Q: What kind of surface does this minibinder cover on its target, an SMI1/KNR4 family protein from Bombiscardovia coagulans? Here are the sequences.

Target: MIADCKDGAVFTSQYKVPQNVDDLVLALPLNRSTAGAYVQFLKQYNVVLFNTEPYIDYCISCDGELLPLEVLFGFSQVDAEDVLATNDMYEYRIPEDYCAIASINYGDLLCLSPQGEVLYWNHEVHDLYLDMTVKDGYLEQNTDLSFVAESFDAFMSMITKTVVEDD

Starting binder: MNKRLVKRDIRRLMRDFEDAVFSALKKGELDLEVLEEIKEDFERGAEALRKKVAGHEELREYFNGKKERYDKIIELLFEFLRR

Predicted structure:
Amino acid sequence: MIADCKDGAVFTSQYKVPQNVDDLVLALPLNRSTAGAYVQFLKQYNVVLFNTEPYIDYCISCDGELLPLEVLFGFSQVDAEDVLATNDMYEYRIPEDYCAIASINYGDLLCLSPQGEVLYWNHEVHDLYLDMTVKDGYLEQNTDLSFVAESFDAFMSMITKTVVEDD
Amino acid sequence: MNKRLVKRDIRRLMRDFEDAVFSALKKGELDLEVLEEIKEDFERGAEALRKKVAGHEELREYFNGKKERYDKIIELLFEFLRR
Repeated sequence: MIADCKDGAVFTSQYKVPQNVDDLVLALPLNRSTAGAYVQFLKQYNVVLFNTEPYIDYCISCDGELLPLEVLFGFSQVDAEDVLATNDMYEYRIPEDYCAIASINYGDLLCLSPQGEVLYWNHEVHDLYLDMTVKDGYLEQNTDLSFVAESFDAFMSMITKTVVEDD
Repeated sequence: MNKRLVKRDIRRLMRDFEDAVFSALKKGELDLEVLEEIKEDFERGAEALRKKVAGHEELREYFNGKKERYDKIIELLFEFLRR
């Protein structure tokens, strides 16, 4: 299955869409009133892998930097590509009620908020960091994630293809 | 040498360390002995990357900056656990 973005980039779905996406998404921290576009994407494409060609990146801009996308999570036996396994792994590491939807920048995440916004979670700022504090036996979260897009559809329209030259 | 892929490997080493720490925290199993084991795995991966970038000034400096940051984070985690 082939996914197109508005910029003319073409994405190939890597896995068949499961028959029960509506049931599977009930286990995700999604707000049904704002997550509709993302759920429709899962129903059409499932998992999307970006770094399949050595000199081509698919990027979005955040805080003046181009960030290379790696995976849009979906339903997969590969945990690193699986949206359920990923959200279980990142429980208490990303803000409550946020859903991790993509891996980006070689260790970071994009998250969908309860308001339907797409936000950037930088692991060096939000996971373990030099000024972290402990309260009641838990590491305190830095929950001030960087804004990327007002919706999943707006995020998808931001994706640009970049030719990366070898050094 | 593909600088992008080497930087990816460096960032993933750091993320893997964080994943191990949080996995242990989630299970209620993070103590000084477990943290020492996680640190040893991190140091083994770091040594492999250090050798890989030794002859490339830009990548070596990138790696050293990240390693120094995580050495400090590791010290903070040990201090947390000693309390």

A: It is mostly loops, rich in acidic residues with hydrophobic ones among them, and the binder meets it with helices 1 and 3. All structures and outcomes here come from prediction, with no binding measured. Each round is compared with the reference, the best design so far.

Q: The first edit to the binder is F22→D. What does it do?

A: F22, on helix 1, rests against the target's R93, D127, L128 and L139. The variant draws level in silico, so the reference stays. Aspartate keeps only R93, now through a salt bridge, which may make up for the lost hydrophobic contact.

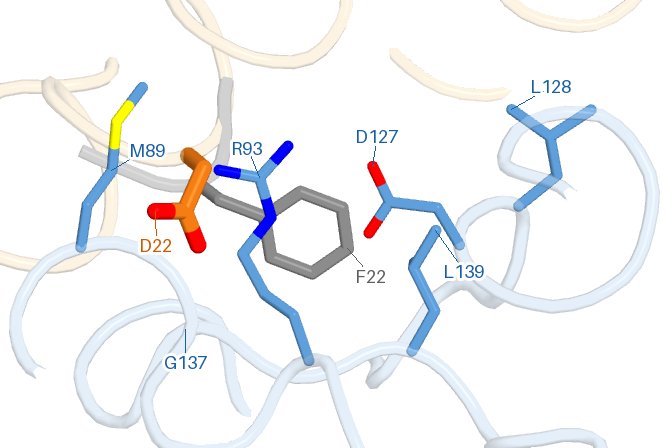
F22→D near target R93, D127, L128 and L139, with the old side chain gray, the new one orange and target residues blue. Each close-up shows one of several predicted models, with close polar atoms joined by dashes; the text counts only contacts that most of the models share.

Q: What about R15→Y, on the same helix?

A: R15 lies against the target's G107. The edit underperforms by a wide margin in silico. Tyrosine keeps G107 and hydrogen-bonds to target Y90, but binder R12 loses its salt bridge to target E70. A flexible cation may suit this acidic surface better than a rigid ring.

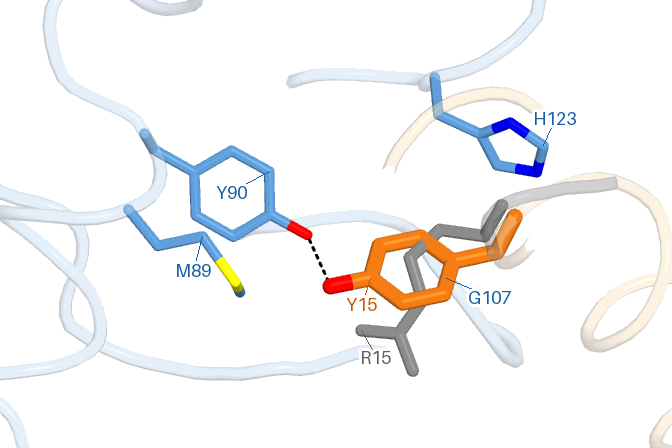
R15→Y with target M89, Y90, G107 and H123.

Q: And F17→S?

A: F17, also on helix 1, touches the target's L128. In silico, this variant underperforms. Serine makes no lasting target contact and the binder shifts, suggesting that the ring helps seat the helix.

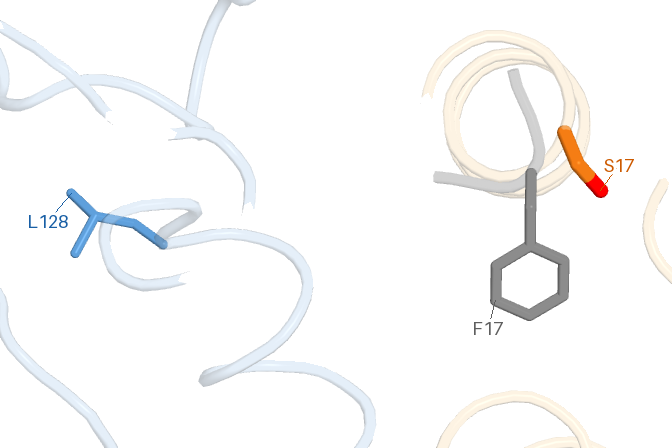
F17→S beside target L128.

Q: How do F22→S and K26→E fare together?

A: F22 lies between target R93 and L128, while K26 forms salt bridges with target D88 and E91 and hydrogen-bonds to the D88 backbone. The pair underperforms in silico. S22 retains only R93, and E26 merely grazes target E91 and Y92. Lost packing and an acid facing acids could each contribute.

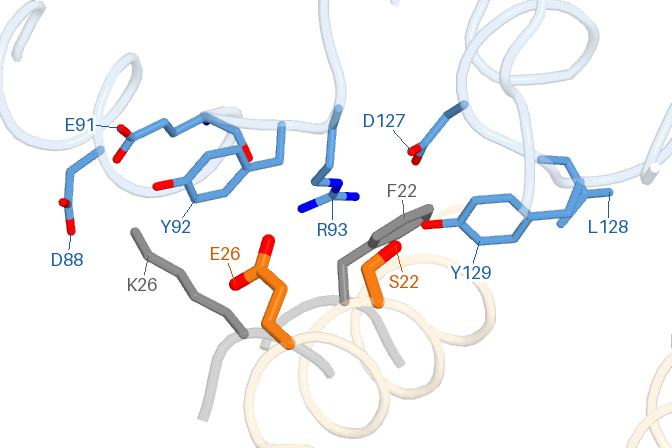
F22→S and K26→E among target D88, E91, R93 and L128.

Q: What happens with D19→N?

A: D19, on helix 1, touches the target's M89 and forms a salt bridge with its R93. The edit outperforms the reference in silico and is carried forward. Asparagine holds R93 with a hydrogen bond instead. Shedding a negative charge near an acidic target may be worth more than the salt bridge.

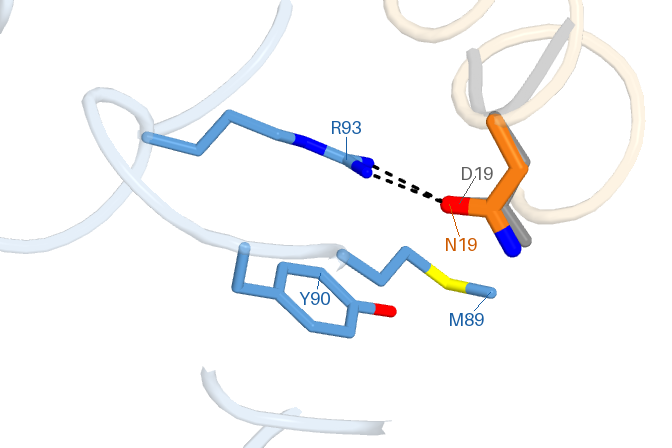
D19→N with target M89, Y90 and R93.

Q: Next come R12→Y and L25→A, both on helix 1.

A: R12 forms a salt bridge with target E70, and L25 has no persistent target contact. Together the edits outperform in silico, and both join the reference. Y12 hydrogen-bonds to E70 and leans on target Y106, while binder R11 gains a hydrogen bond to the Y106 backbone. A25 stays clear of the target. Tyrosine's mix of polar and aromatic contact is a plausible cause, though neither edit is tested alone.

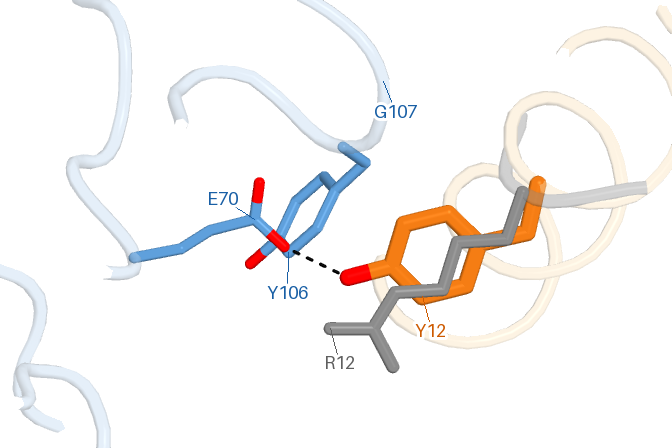
R12→Y with target E70, Y106 and G107.

Q: What about R8→T with I73→L?

A: R8, on helix 1, rests on target Y106, and I73, on helix 3, meets target L128. This combination underperforms in silico. T8 still touches Y106, while L73 moves to target V125 and L130. The lost positive charge or the altered packing could be responsible.

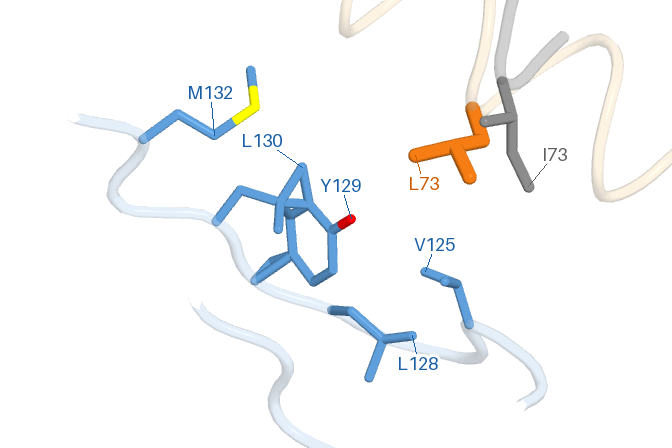
I73→L among target V125, L128 and L130.

Q: And F22→L with L76→I?

A: F22 contacts target R93, D127 and L128, and L76, on helix 3, contacts target L130 and M132. The reference holds, as the pair underperforms in silico. L22 keeps R93 and L128, but I76 has no stable contact. Since position 22 tolerates even aspartate, the loss at 76 is a reasonable suspect, though unproven.

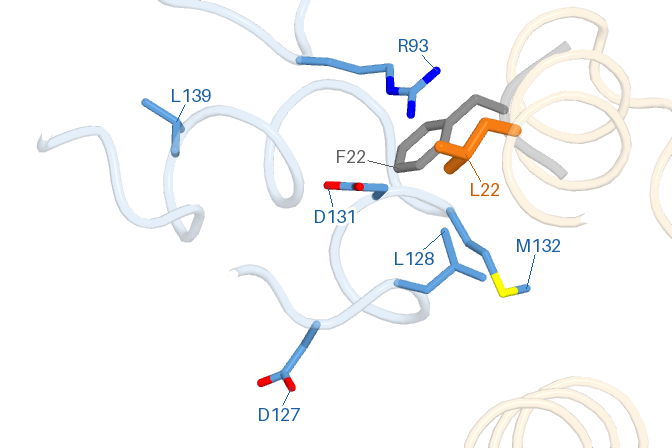
F22→L near target R93, D127 and L128.

Q: How does the set K3→H, R8→W and K66→E do?

A: K3, early in helix 1, touches the target's terminal D167, and R8 touches its Y106. K66, on helix 3, forms a salt bridge with target E124. The set underperforms in silico. H3 and W8 keep those partners, while E66 puts negative charge beside E124. Removing this much positive charge may hurt, but no single edit can be blamed.

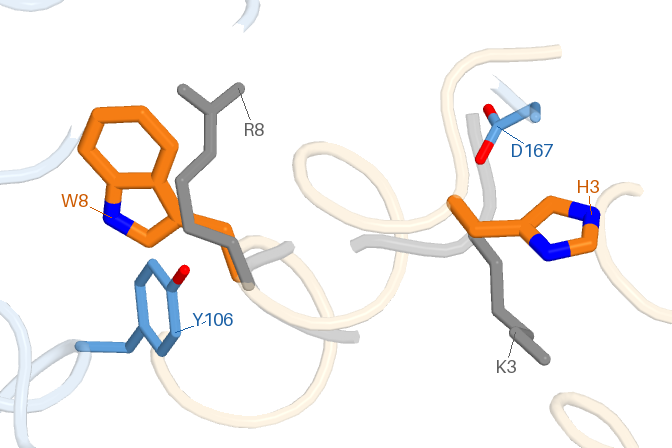
K3→H and R8→W with target D167 and Y106.

Q: What does I73→W do by itself?

A: I73 sits against target L128. The result in silico is about even, and isoleucine stays. Tryptophan reaches target V125 and M132 instead, apparently exchanging one hydrophobic contact for a comparable one.

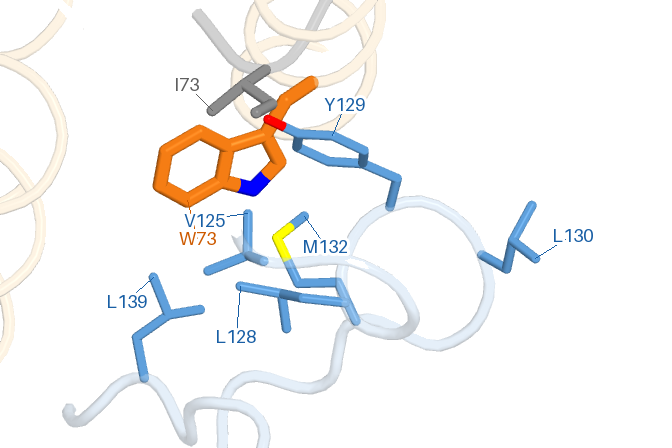
I73→W among target V125, L128 and M132.

Q: And R11→N?

A: R11, on helix 1, forms salt bridges with target D108 and E124, hydrogen-bonds to the backbone of N105 and Y106, and lies against Y106. Asparagine underperforms in silico. It only rests on Y106, and the binder repositions. It probably lacks the reach and charge to tie these loops together.

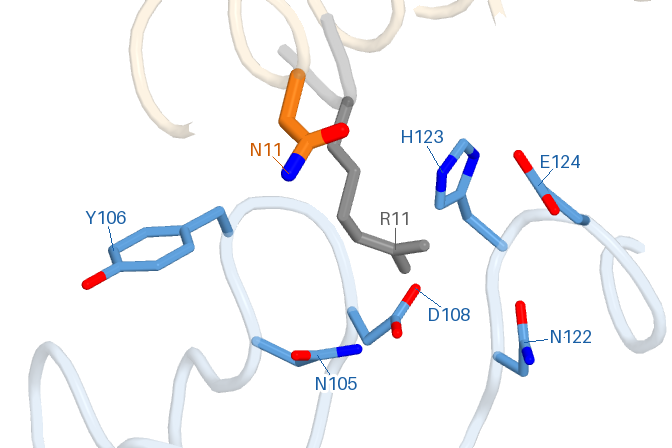
R11→N with target N105, Y106, D108 and E124.

Q: What about K66→D and F80→L, both on helix 3?

A: K66 pairs with target E124, and F80 touches target V134. In silico, the variant roughly matches the reference, and neither edit is kept. D66 sits near the like-charged E124, and L80 only brushes target M132. Binder E18 gains a salt bridge to target R93, which might compensate, or the original contacts may simply matter little.

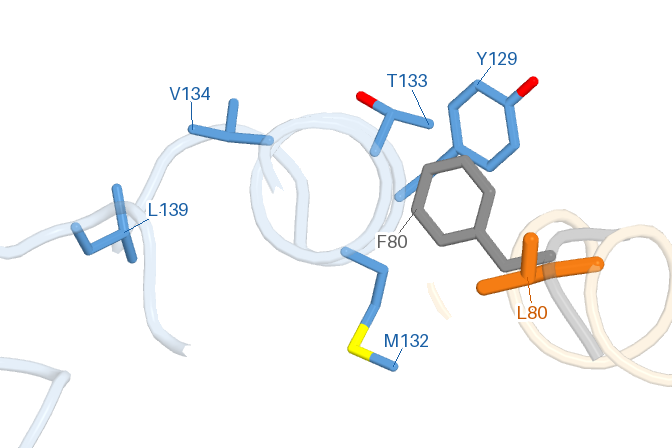
F80→L near target M132 and V134.

Q: What comes of combining E18→D, F22→Y and I73→W?

A: E18, on helix 1, hydrogen-bonds to target H123, touches L128 and lies close to the like-charged D127. F22 meets target R93, D127 and L128, and I73 also meets L128. The combination outperforms in silico and becomes the reference. D18 and W73 both hydrogen-bond to target H126, and W73 also covers M132. Y22 lies along target R93, L139, E140 and Q141. Tryptophan alone changes little, so the gain seems to need at least one of the other edits, perhaps through the shared hold on H126.

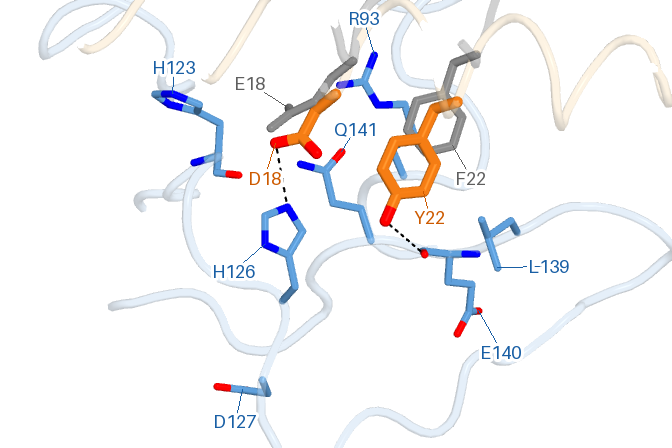
F22→Y and E18→D with target R93, H123, H126, L139, E140 and Q141.

Q: How about K3→E with Y70→H?

A: K3 touches target D167, and Y70, on helix 3, rests against target E124 and H126. These edits underperform in silico. E3 makes a backbone hydrogen bond to D167 but brings like charges together, and H70 has no lasting target contact. The binder moves, and its D18 lets go of H126. Repulsion, lost support for that loop, or both could explain it.

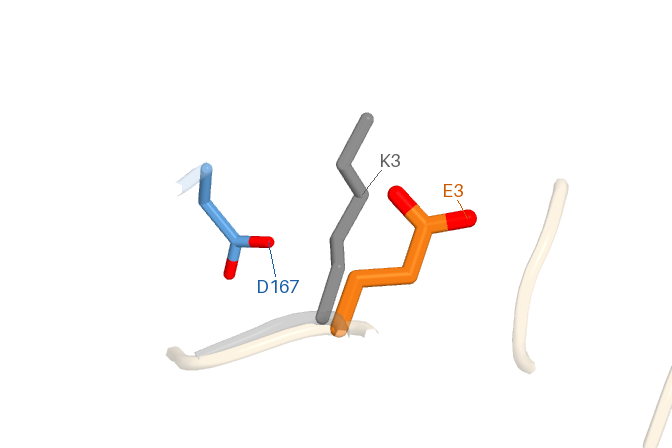
K3→E beside target D167.

Q: And W73→R?

A: W73 hydrogen-bonds to target H126 and nestles against it and M132. Arginine underperforms in silico. It reaches the target's E124 backbone and L130, but the binder shifts and D18 again loses H126. The indole probably helps organize this loop in a way that extra positive charge cannot.

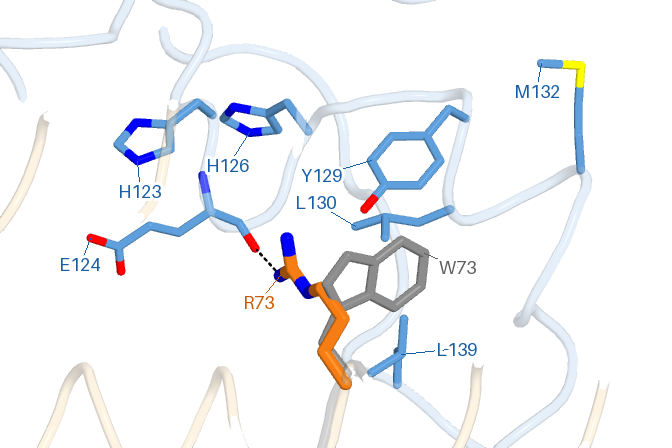
W73→R among target E124, H126, L130 and M132.

Q: Which design is best overall?

A: The one carrying R12→Y, E18→D, D19→N, F22→Y, L25→A and I73→W. It far outperforms the start in silico, and its interface is predicted with confidence.

Final binder: MNKRLVKRDIRYLMRDFDNAVYSAAKKGELDLEVLEEIKEDFERGAEALRKKVAGHEELREYFNGKKERYDKWIELLFEFLRR

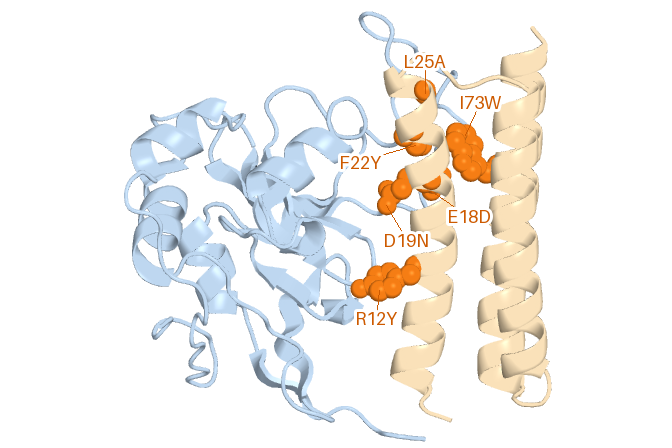
The final complex, with the target pale blue, the binder pale orange and side chains that differ from the start as orange spheres.

Q: So what does this target want from a binder?

A: On helix 1, the predictions favor arginine at 11 to bridge target D108 and E124, arginine at 15 over target G107, and a large hydrophobic residue at 17. They prefer a neutral amide at 19 beside target R93. Tyrosine at 12, between target E70 and Y106, is favored too, though only seen with a second edit.

Around target H126, they favor aspartate at 18 and tryptophan at 73, introduced along with tyrosine at 22 and flanked by tyrosine at 70. Lysine at 26 complements target D88 and E91, while positions 66 and 80 look more forgiving.

The predictions argue against shortening R11, tyrosine at 15, serine at 17 and arginine at 73. Acids at 3 and 26 also look unfavorable, although that evidence comes only from combined edits.